Designing a minibinder against Internal virion protein B

The helical site considered here on Internal virion protein B poses a mixed chemical problem. Its nonpolar and aromatic side chains lie among acids, bases and amides, so a binder has to cover the greasy patches while offering partners to any polar groups it takes out of water. Nothing here was measured in a lab: both the structures and the effect of each substitution are computed predictions.

The target sequence is: MCEPTTILAIASVASTVASVSAQSQAARAQSAANQRQYENTVRARDANVNQTNLMQQQEREAASQQLEQNNMAARAAQSTATVSSGESGISGLSVDALMADLGTKQNRFNSSVVTNYDNSSMAIANQRENIDINAASQINSLKTPAMPDYFGAALRIGSAAYQGYQGKPPSNT

The starting design, a minibinder of 81 residues, is: SPPSREEAINLLTEMLEAPEGEAIIIKRDFERIAREYPEYREYIPYLERLEEFLRYDRDDPEKRERLVRELEEAIERLRAQ

The predicted pose of the binder on its target:
């Protein structure tokens, strides 16, 4: 008939081995889930950044078009003023003042367009930074897989074997 | 390579055939890069000269060829780095 302390020691070792095996499988499953989550987070971050790149390009094209249209209009106005003054014999000082006024208006409008573009570009840059911060936060929240407790298992196995030995008295006595 | 280097080269290259309105925005975008990365500041004068030409001197084809050639040479130096 098997000694009760020997049966308990064998059962304790078997239970400890099963627990470590289950912990190892859980750690692998968590690691695989973490890898999938990481890849999805990077993919989402890349898509969001690409969207901001499209927004930047659209702002650049709009600003470029506004500047081109204004510069063409200013050039046409200056040409008309030059031709009109030549035909009517207007003095050079009056023409110079008109040209300076047209140039000033051109510069004022262009400065407004560039300022608006700068503000939009800054907002887009801040959006990109927030996209990166959110992605980093999601990655940092991934749980580290729990390592199997091999050291604790070794202690439990050793303790069970020792208790089994001590429960059986020496035959000498 | 860093994205700032690729963007800097792209902006300089686009400037070669840019109309006046686009040239203004290209220079502004390049200046933003050069504020963060001082190594690109040496290229700003090439953009300034082309922008000024497009605004004031657009009827001088010899000047245009010279300014474009100077920028092309600067781009090749940047690519070689």
């Amino acid at each position: 008939m098997c000694e009760p302390t020997t049966i308990l020691a064998i059962a304790s070792v078997a239970s400890t081995v099963a627990s470590v095996s289950a912990q190892s499988q859980a750690a692998r499953a968590q690691s695989a889930a973490n890898q999938r989550q990481y890849e999805n987070t990077v993919r989402a971050r890349d898509a969001n950044v690409n969207q901001t790149n499209l927004m930047q390009q659209q702002e650049r094209e709009a600003a470029s078009q506004q500047l081109e249209q204004n510069n063409m209009a200013a050039r046409a106005a200056q040409s008309t003023a030059t031709v009109s003054s030549g035909e009517s014999g207007i003095s050079g000082l009056s023409v110079d003042a008109l040209m300076a006024d047209l140039g000033t208006k051109q510069n004022r409008f262009n400065s407004s367009v560039v300022t608006n573009y700068d503000n939009s570009s800054m907002a887009i840059a801040n959006q990109r930074e927030n996209i990166d911060i959110n992605a980093a936060s999601q990655i940092n929240s991934l749980k580290t897989p729990a390592m199997p407790d091999y050291f604790g298992a070794a202690l439990r196995i050793g303790s069970a074997a020792y208790q089994g030995y001590q429960g059986k008295p020496p035959s000498n006595t | 390579s860093p994205p700032s280097r690729e963007e800097a080269i792209n902006l300089l290259t686009e400037m070669l055939e840019a109309p006046e309105g686009e040239a203004i925005i290209i220079k502004r975008d390049f200046e933003r890069i050069a504020r963060e990365y001082p190594e690109y500041r040496e290229y700003i004068p090439y953009l300034e000269r082309l922008e000024e030409f497009l605004r004031y001197d657009r009827d001088d084809p010899e000047k245009r060829e010279r300014l474009v050639r100077e920028l092309e040479e600067a781009i090749e130096r940047l690519r070689a780095q």

The binder meets the target mainly through its second helix. Each trial makes a substitution in the parent, meaning the best design so far, and is compared with it.

What does I25V, in the binder's second helix, do? It is predicted to be neutral, and the parent stays. Ile25 lies against the target's Arg60, Ala63, Ser64, Leu67 and Tyr117. Valine, shorter by one carbon, keeps these contacts except for Leu67. The binder's Arg28 also stops nestling against the target's Asp118, but this design appears to tolerate both losses.

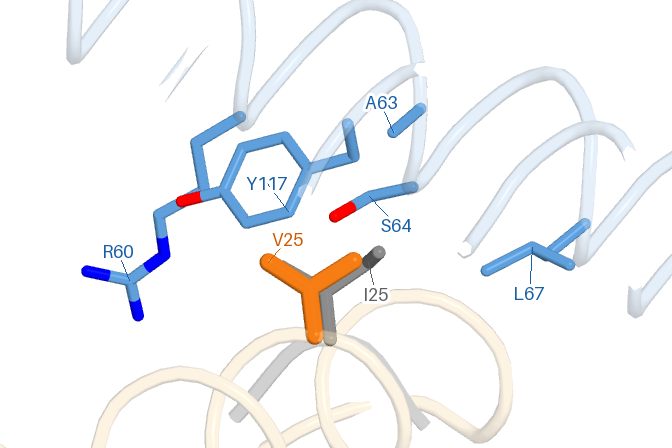
I25V is shown with the old side chain in gray, the new one in orange, and the target's Arg60, Ala63, Ser64, Leu67 and Tyr117 in blue. In every panel, a dashed line is a polar contact in that particular model; a bond that most other predictions lack is treated as absent in the text.

How does E14A, in the first helix, fare? Predicted affinity is essentially unchanged, so alanine is not adopted. Glu14 forms a salt bridge with the target's Arg60, whereas alanine makes no lasting contact. The bridge seems to be worth little here, as is common when charged groups could be satisfied by water instead.

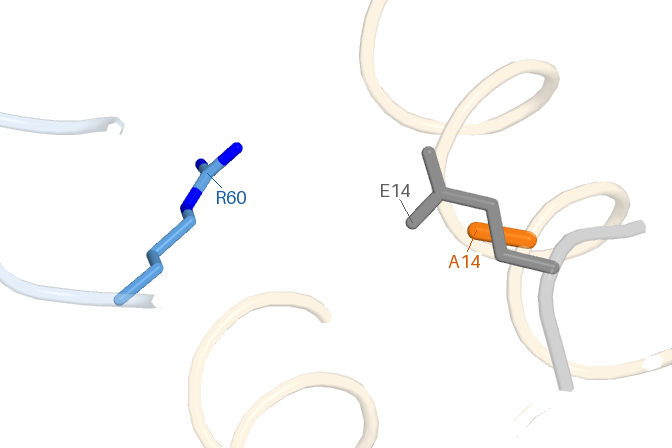
E14A is shown with the target's Arg60.

What follows from R28V, in the second helix? The predicted effect is positive, and this design becomes the parent. Arg28 rests against the target's Val114 and Asp118 and forms a salt bridge with the latter. Valine gives up the bridge but touches both residues and adds Tyr117, while the binder's Arg55 gains a hydrogen bond to the target's Gln106. A compact nonpolar group probably suits the surface of Val114 and Tyr117 better than a long, charged one.

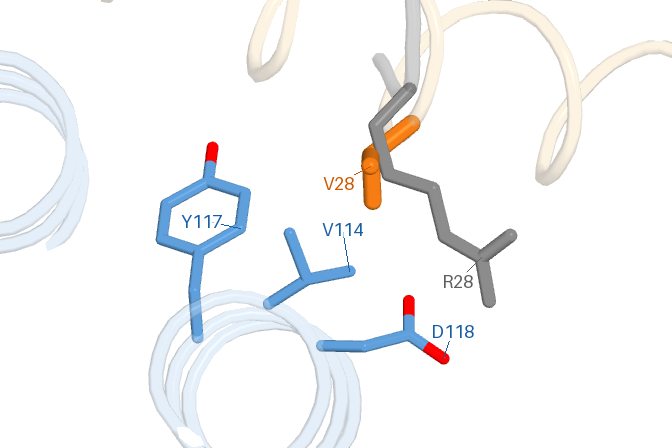
R28V is shown with the target's Val114, Tyr117 and Asp118.

What does I25V do in this parent? It is predicted to weaken binding greatly, and Ile25 stays. Isoleucine still spans the target's Arg60, Ala63, Ser64, Leu67 and Tyr117, but the valine variant cannot be placed reliably on the target, so its contacts are unknown. The two I25V designs differ only at position 28, which suggests that the interface depends more on Ile25 once Arg28 is gone. A substitution tolerated in one background need not be tolerated in another.

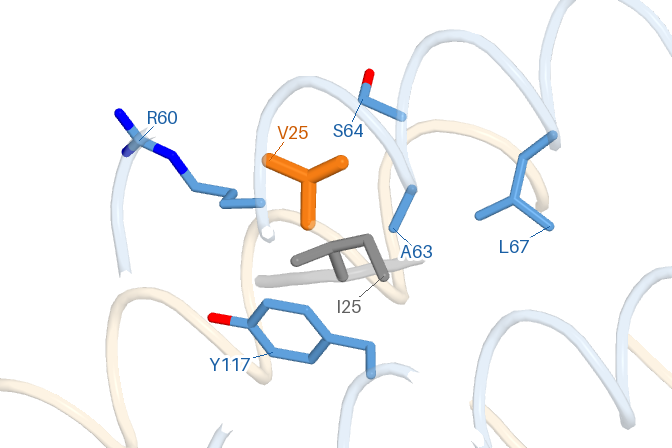
I25V, made in the Val28 parent, is shown with the target's Arg60, Ala63, Ser64, Leu67 and Tyr117.

How does R55K, in the third helix, compare? Predicted affinity is lower. Arg55 hydrogen bonds to the target's Gln106 and Asn107, while lysine only grazes Arg75 and Asn107. The charge is the same, so the loss probably reflects arginine's reach and its broad guanidinium group, which can donate hydrogen bonds in several directions.

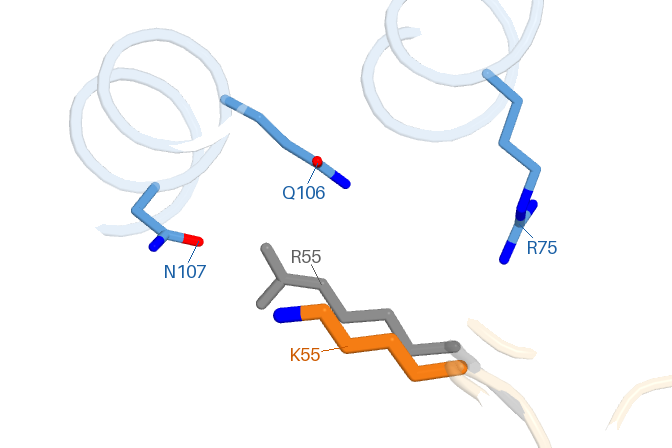
R55K is shown with the target's Arg75, Gln106 and Asn107.

What comes of I24L, in the second helix? The predicted effect is strongly negative. Ile24 sits against the target's Leu67. Leucine keeps that contact and reaches Val114 too, but the binder's Arg55 loses its hydrogen bond to the target's Gln106. These changes hardly explain so large a drop. Leucine branches farther from the backbone, and that shape may disturb how the helix settles.

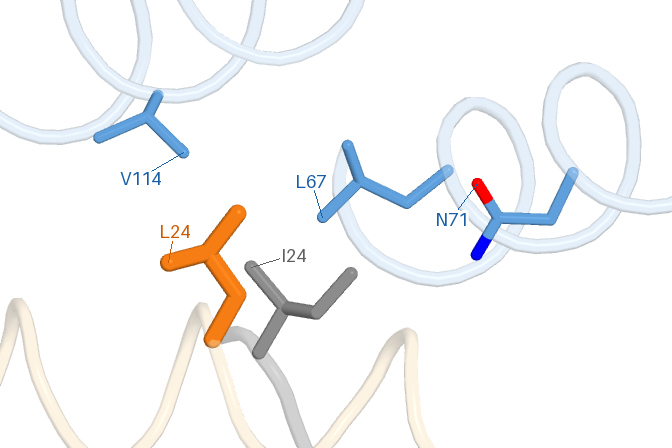
I24L is shown with the target's Leu67, Asn71 and Val114.

What is the effect of L11R, in the first helix? It is predicted to be highly deleterious. Leu11 merely brushes the target's Arg60, and arginine finds no stable partner. The binder shifts on the target, losing the salt bridge from its Glu22 to Arg60 and the hydrogen bond from its Arg55 to Gln106, while its Arg58 moves away from the target's Arg75. Leucine may help hold the binder's helices together, or the new positive charge may be unwelcome near Arg60.

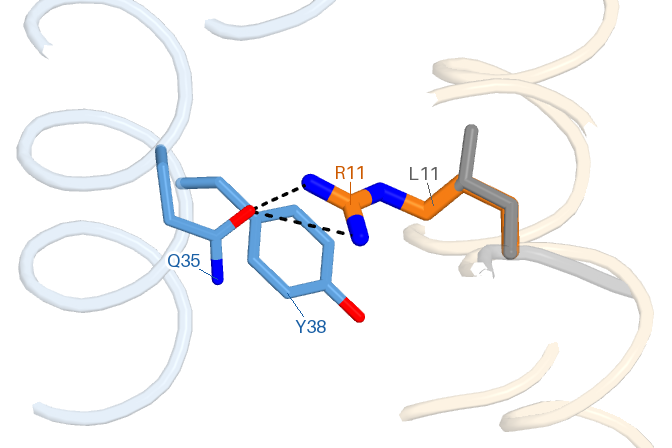
L11R is shown with the old binder laid onto the new pose, alongside the target's Gln35 and Tyr38.

How does the design respond to E20D, in the second helix? This substitution is predicted to weaken binding. Glu20 forms a salt bridge with the target's Arg75, lies against and hydrogen bonds to Asn71, and makes a backbone hydrogen bond with Glu68, whose like charge is close by. Aspartate preserves everything except the hydrogen bond to Asn71. Glutamate's extra methylene apparently lets it serve Asn71 and Arg75 at once.

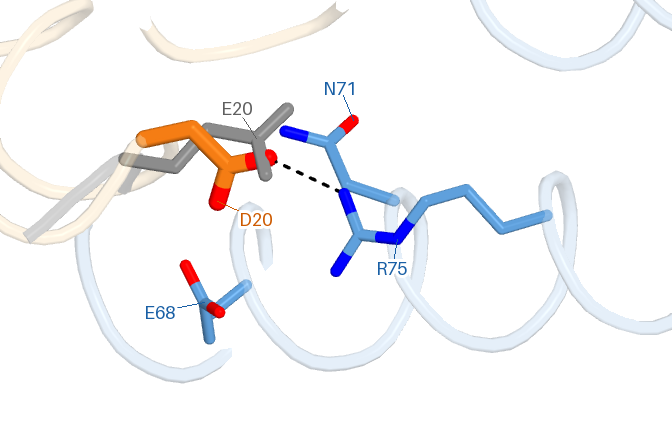
E20D is shown with the target's Glu68, Asn71 and Arg75.

What does R35Y, in the second helix, bring? The predicted effect is negative. In this parent, Arg35 forms a salt bridge with the target's Asp118, and tyrosine has no consistent contact with the target. The likely cost is the loss of a long, positive side chain that can reach the acid.

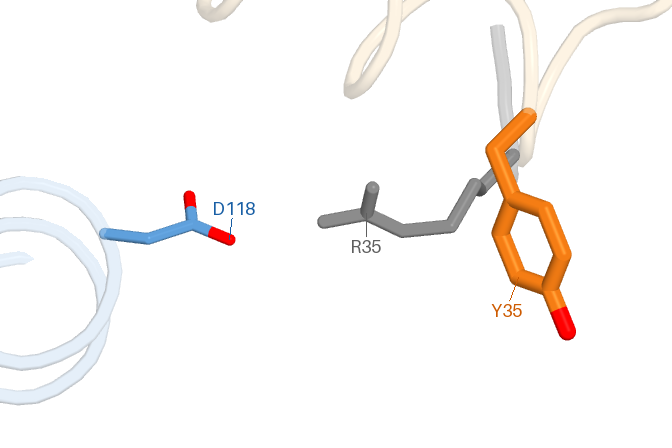
R35Y is shown with the target's Asp118.

How does R55D, in the third helix, turn out? It is predicted to be deleterious. Arginine's hydrogen bonds to the target's Gln106 and Asn107 disappear, and aspartate makes only glancing contact with Arg75 and Gln106. Both lysine and aspartate fall short here, which points to hydrogen bond geometry as more important than charge alone.

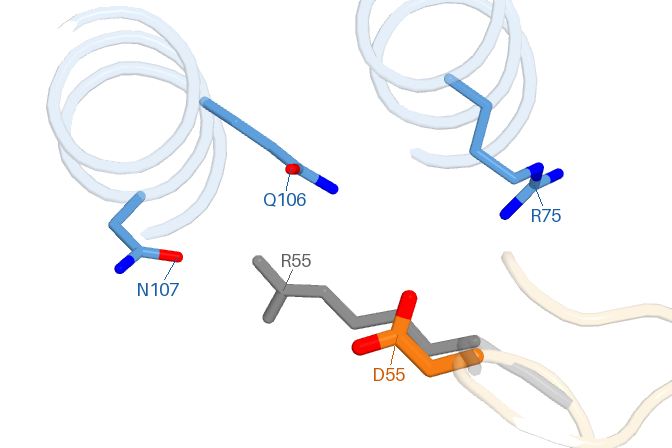
R55D is shown with the target's Arg75, Gln106 and Asn107.

What happens with R32H, in the second helix? Predicted affinity falls. Arg32 forms a salt bridge with the target's Asp118, and histidine replaces it with a hydrogen bond. Histidine is shorter and mostly uncharged at neutral pH, so it probably offers the carboxylate less attraction.

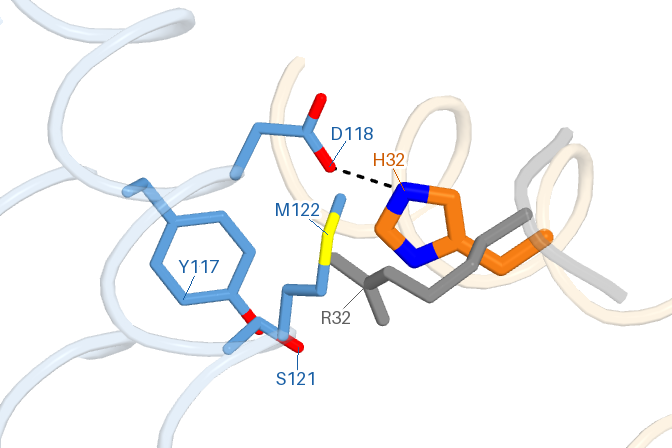
R32H is shown with the target's Tyr117, Asp118, Ser121 and Met122.

What is the result of R35N, in the second helix? Predicted affinity is much lower. Like tyrosine, asparagine loses the salt bridge to the target's Asp118 and makes no lasting contact in its place. The contacts do not explain why it fares worse than tyrosine, though asparagine's low tendency to form helices could contribute.

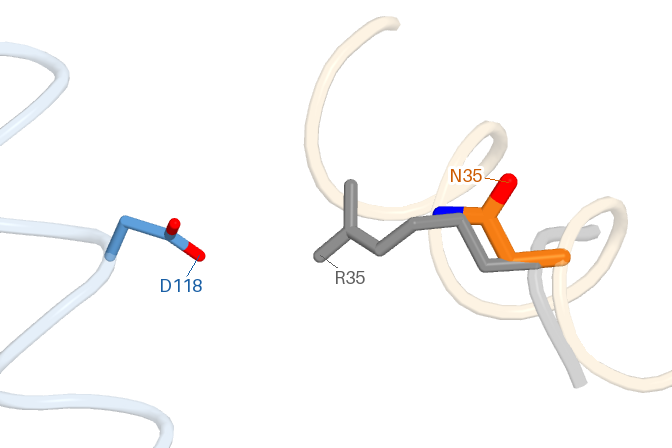
R35N is shown with the target's Asp118.

What comes of E22L, in the second helix? It is predicted to strengthen binding, and the Leu22 design becomes the parent. Glu22 forms a salt bridge with the target's Arg60, while leucine settles against Ser64. The binder's Asp29 now makes a salt bridge with Arg60. The gain may arise because leucine adds close packing while another acid takes over the charge pairing.

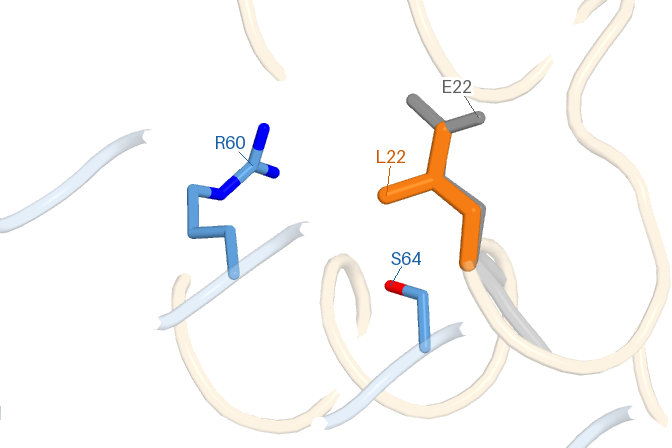
E22L is shown with the target's Arg60 and Ser64.

How does I24F, in the second helix, fare? The predicted effect is negative and large. Phenylalanine keeps isoleucine's contact with the target's Leu67 and adds Val114. However, the binder's Glu20 loses its backbone hydrogen bond to the target's Glu68, and its Leu22 and Ile25 no longer lie snugly against Ser64, although Leu22 gains a backbone hydrogen bond there. Leucine and phenylalanine both reach Val114 and both fare much worse, suggesting that isoleucine's shape matters more than extra contact.

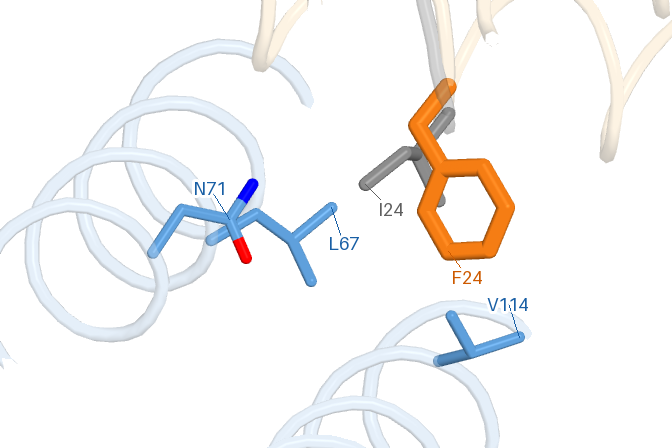
I24F is shown with the target's Leu67, Asn71 and Val114.

What does E14W, in the first helix, do? It is predicted to weaken binding. Tryptophan exchanges glutamate's salt bridge with the target's Arg60 for packing against that residue. The binder's Leu22 also comes to rest on Arg60, and its Arg32 gains a hydrogen bond to the target's Ser121. Since alanine was neutral in an earlier parent, the lost bridge may not be the whole cause, and the bulky ring may fit poorly.

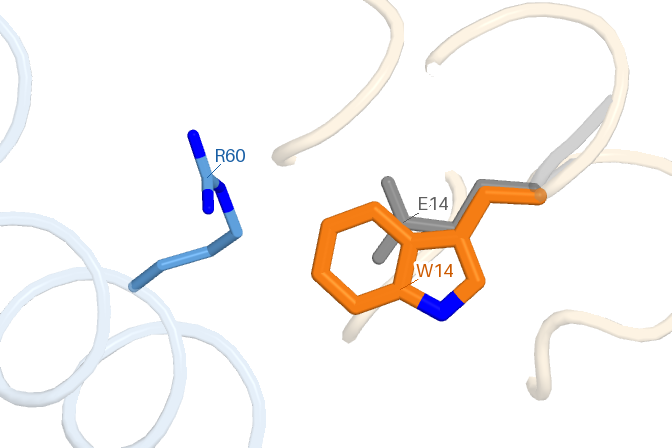
E14W is shown with the target's Arg60.

What follows from R58D, in a loop of the binder? Predicted affinity is lower. Arg58 lies near the like charge of the target's Arg75, but aspartate forms no salt bridge there, nor any other lasting contact. The binder's Arg32 gains a hydrogen bond to the target's Ser121, while its Arg55 loses the one to Gln106. That loss may outweigh any relief from repulsion.

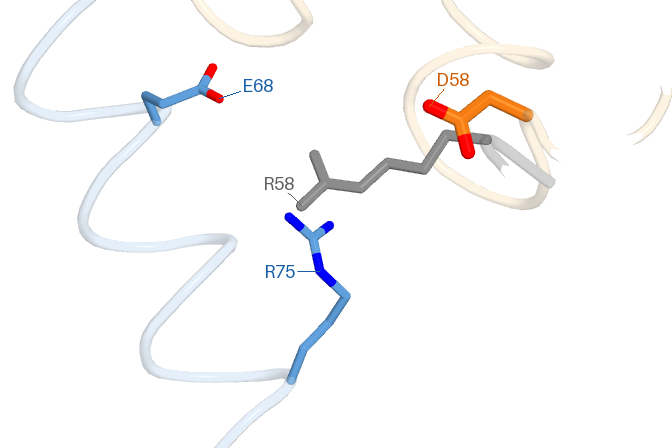
R58D is shown with the target's Glu68 and Arg75.

The best design overall carries R28V and E22L. Its predicted affinity is much higher than that of the starting design, and its interface is modelled with confidence.

Its sequence is: SPPSREEAINLLTEMLEAPEGLAIIIKVDFERIAREYPEYREYIPYLERLEEFLRYDRDDPEKRERLVRELEEAIERLRAQ

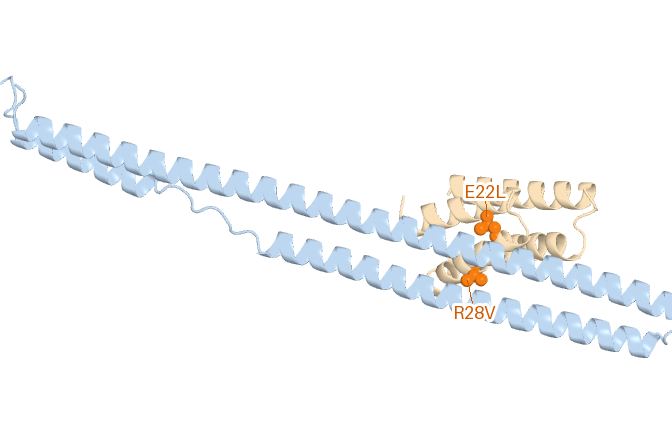
The final complex is shown with the target in pale blue, the binder in pale orange, and the side chains that differ from the start as orange spheres.

The predictions favor a nonpolar center on the binder's second helix: Leu22 against the target's Ser64, Ile24 against Leu67, Ile25 reaching from Arg60 to Tyr117, and Val28 against Val114 and Tyr117. Around it, they favor long polar side chains, with the binder's Glu20 facing the target's Asn71 and Arg75, Arg32 facing Asp118, and Arg55 facing Gln106 and Asn107. The binder's Asp29, never varied, engages the target's Arg60 and Tyr117. Arginine is also preferred at binder position 35, although its bridge to the target's Asp118 is not a steady feature of the final model.

On the binder, the predictions argue against leucine or phenylalanine at 24, valine at 25 alongside Val28, arginine at 11, tryptophan at 14 and aspartate at 58. They also disfavor shortening the polar side chains that border the nonpolar center, even when the charge is kept.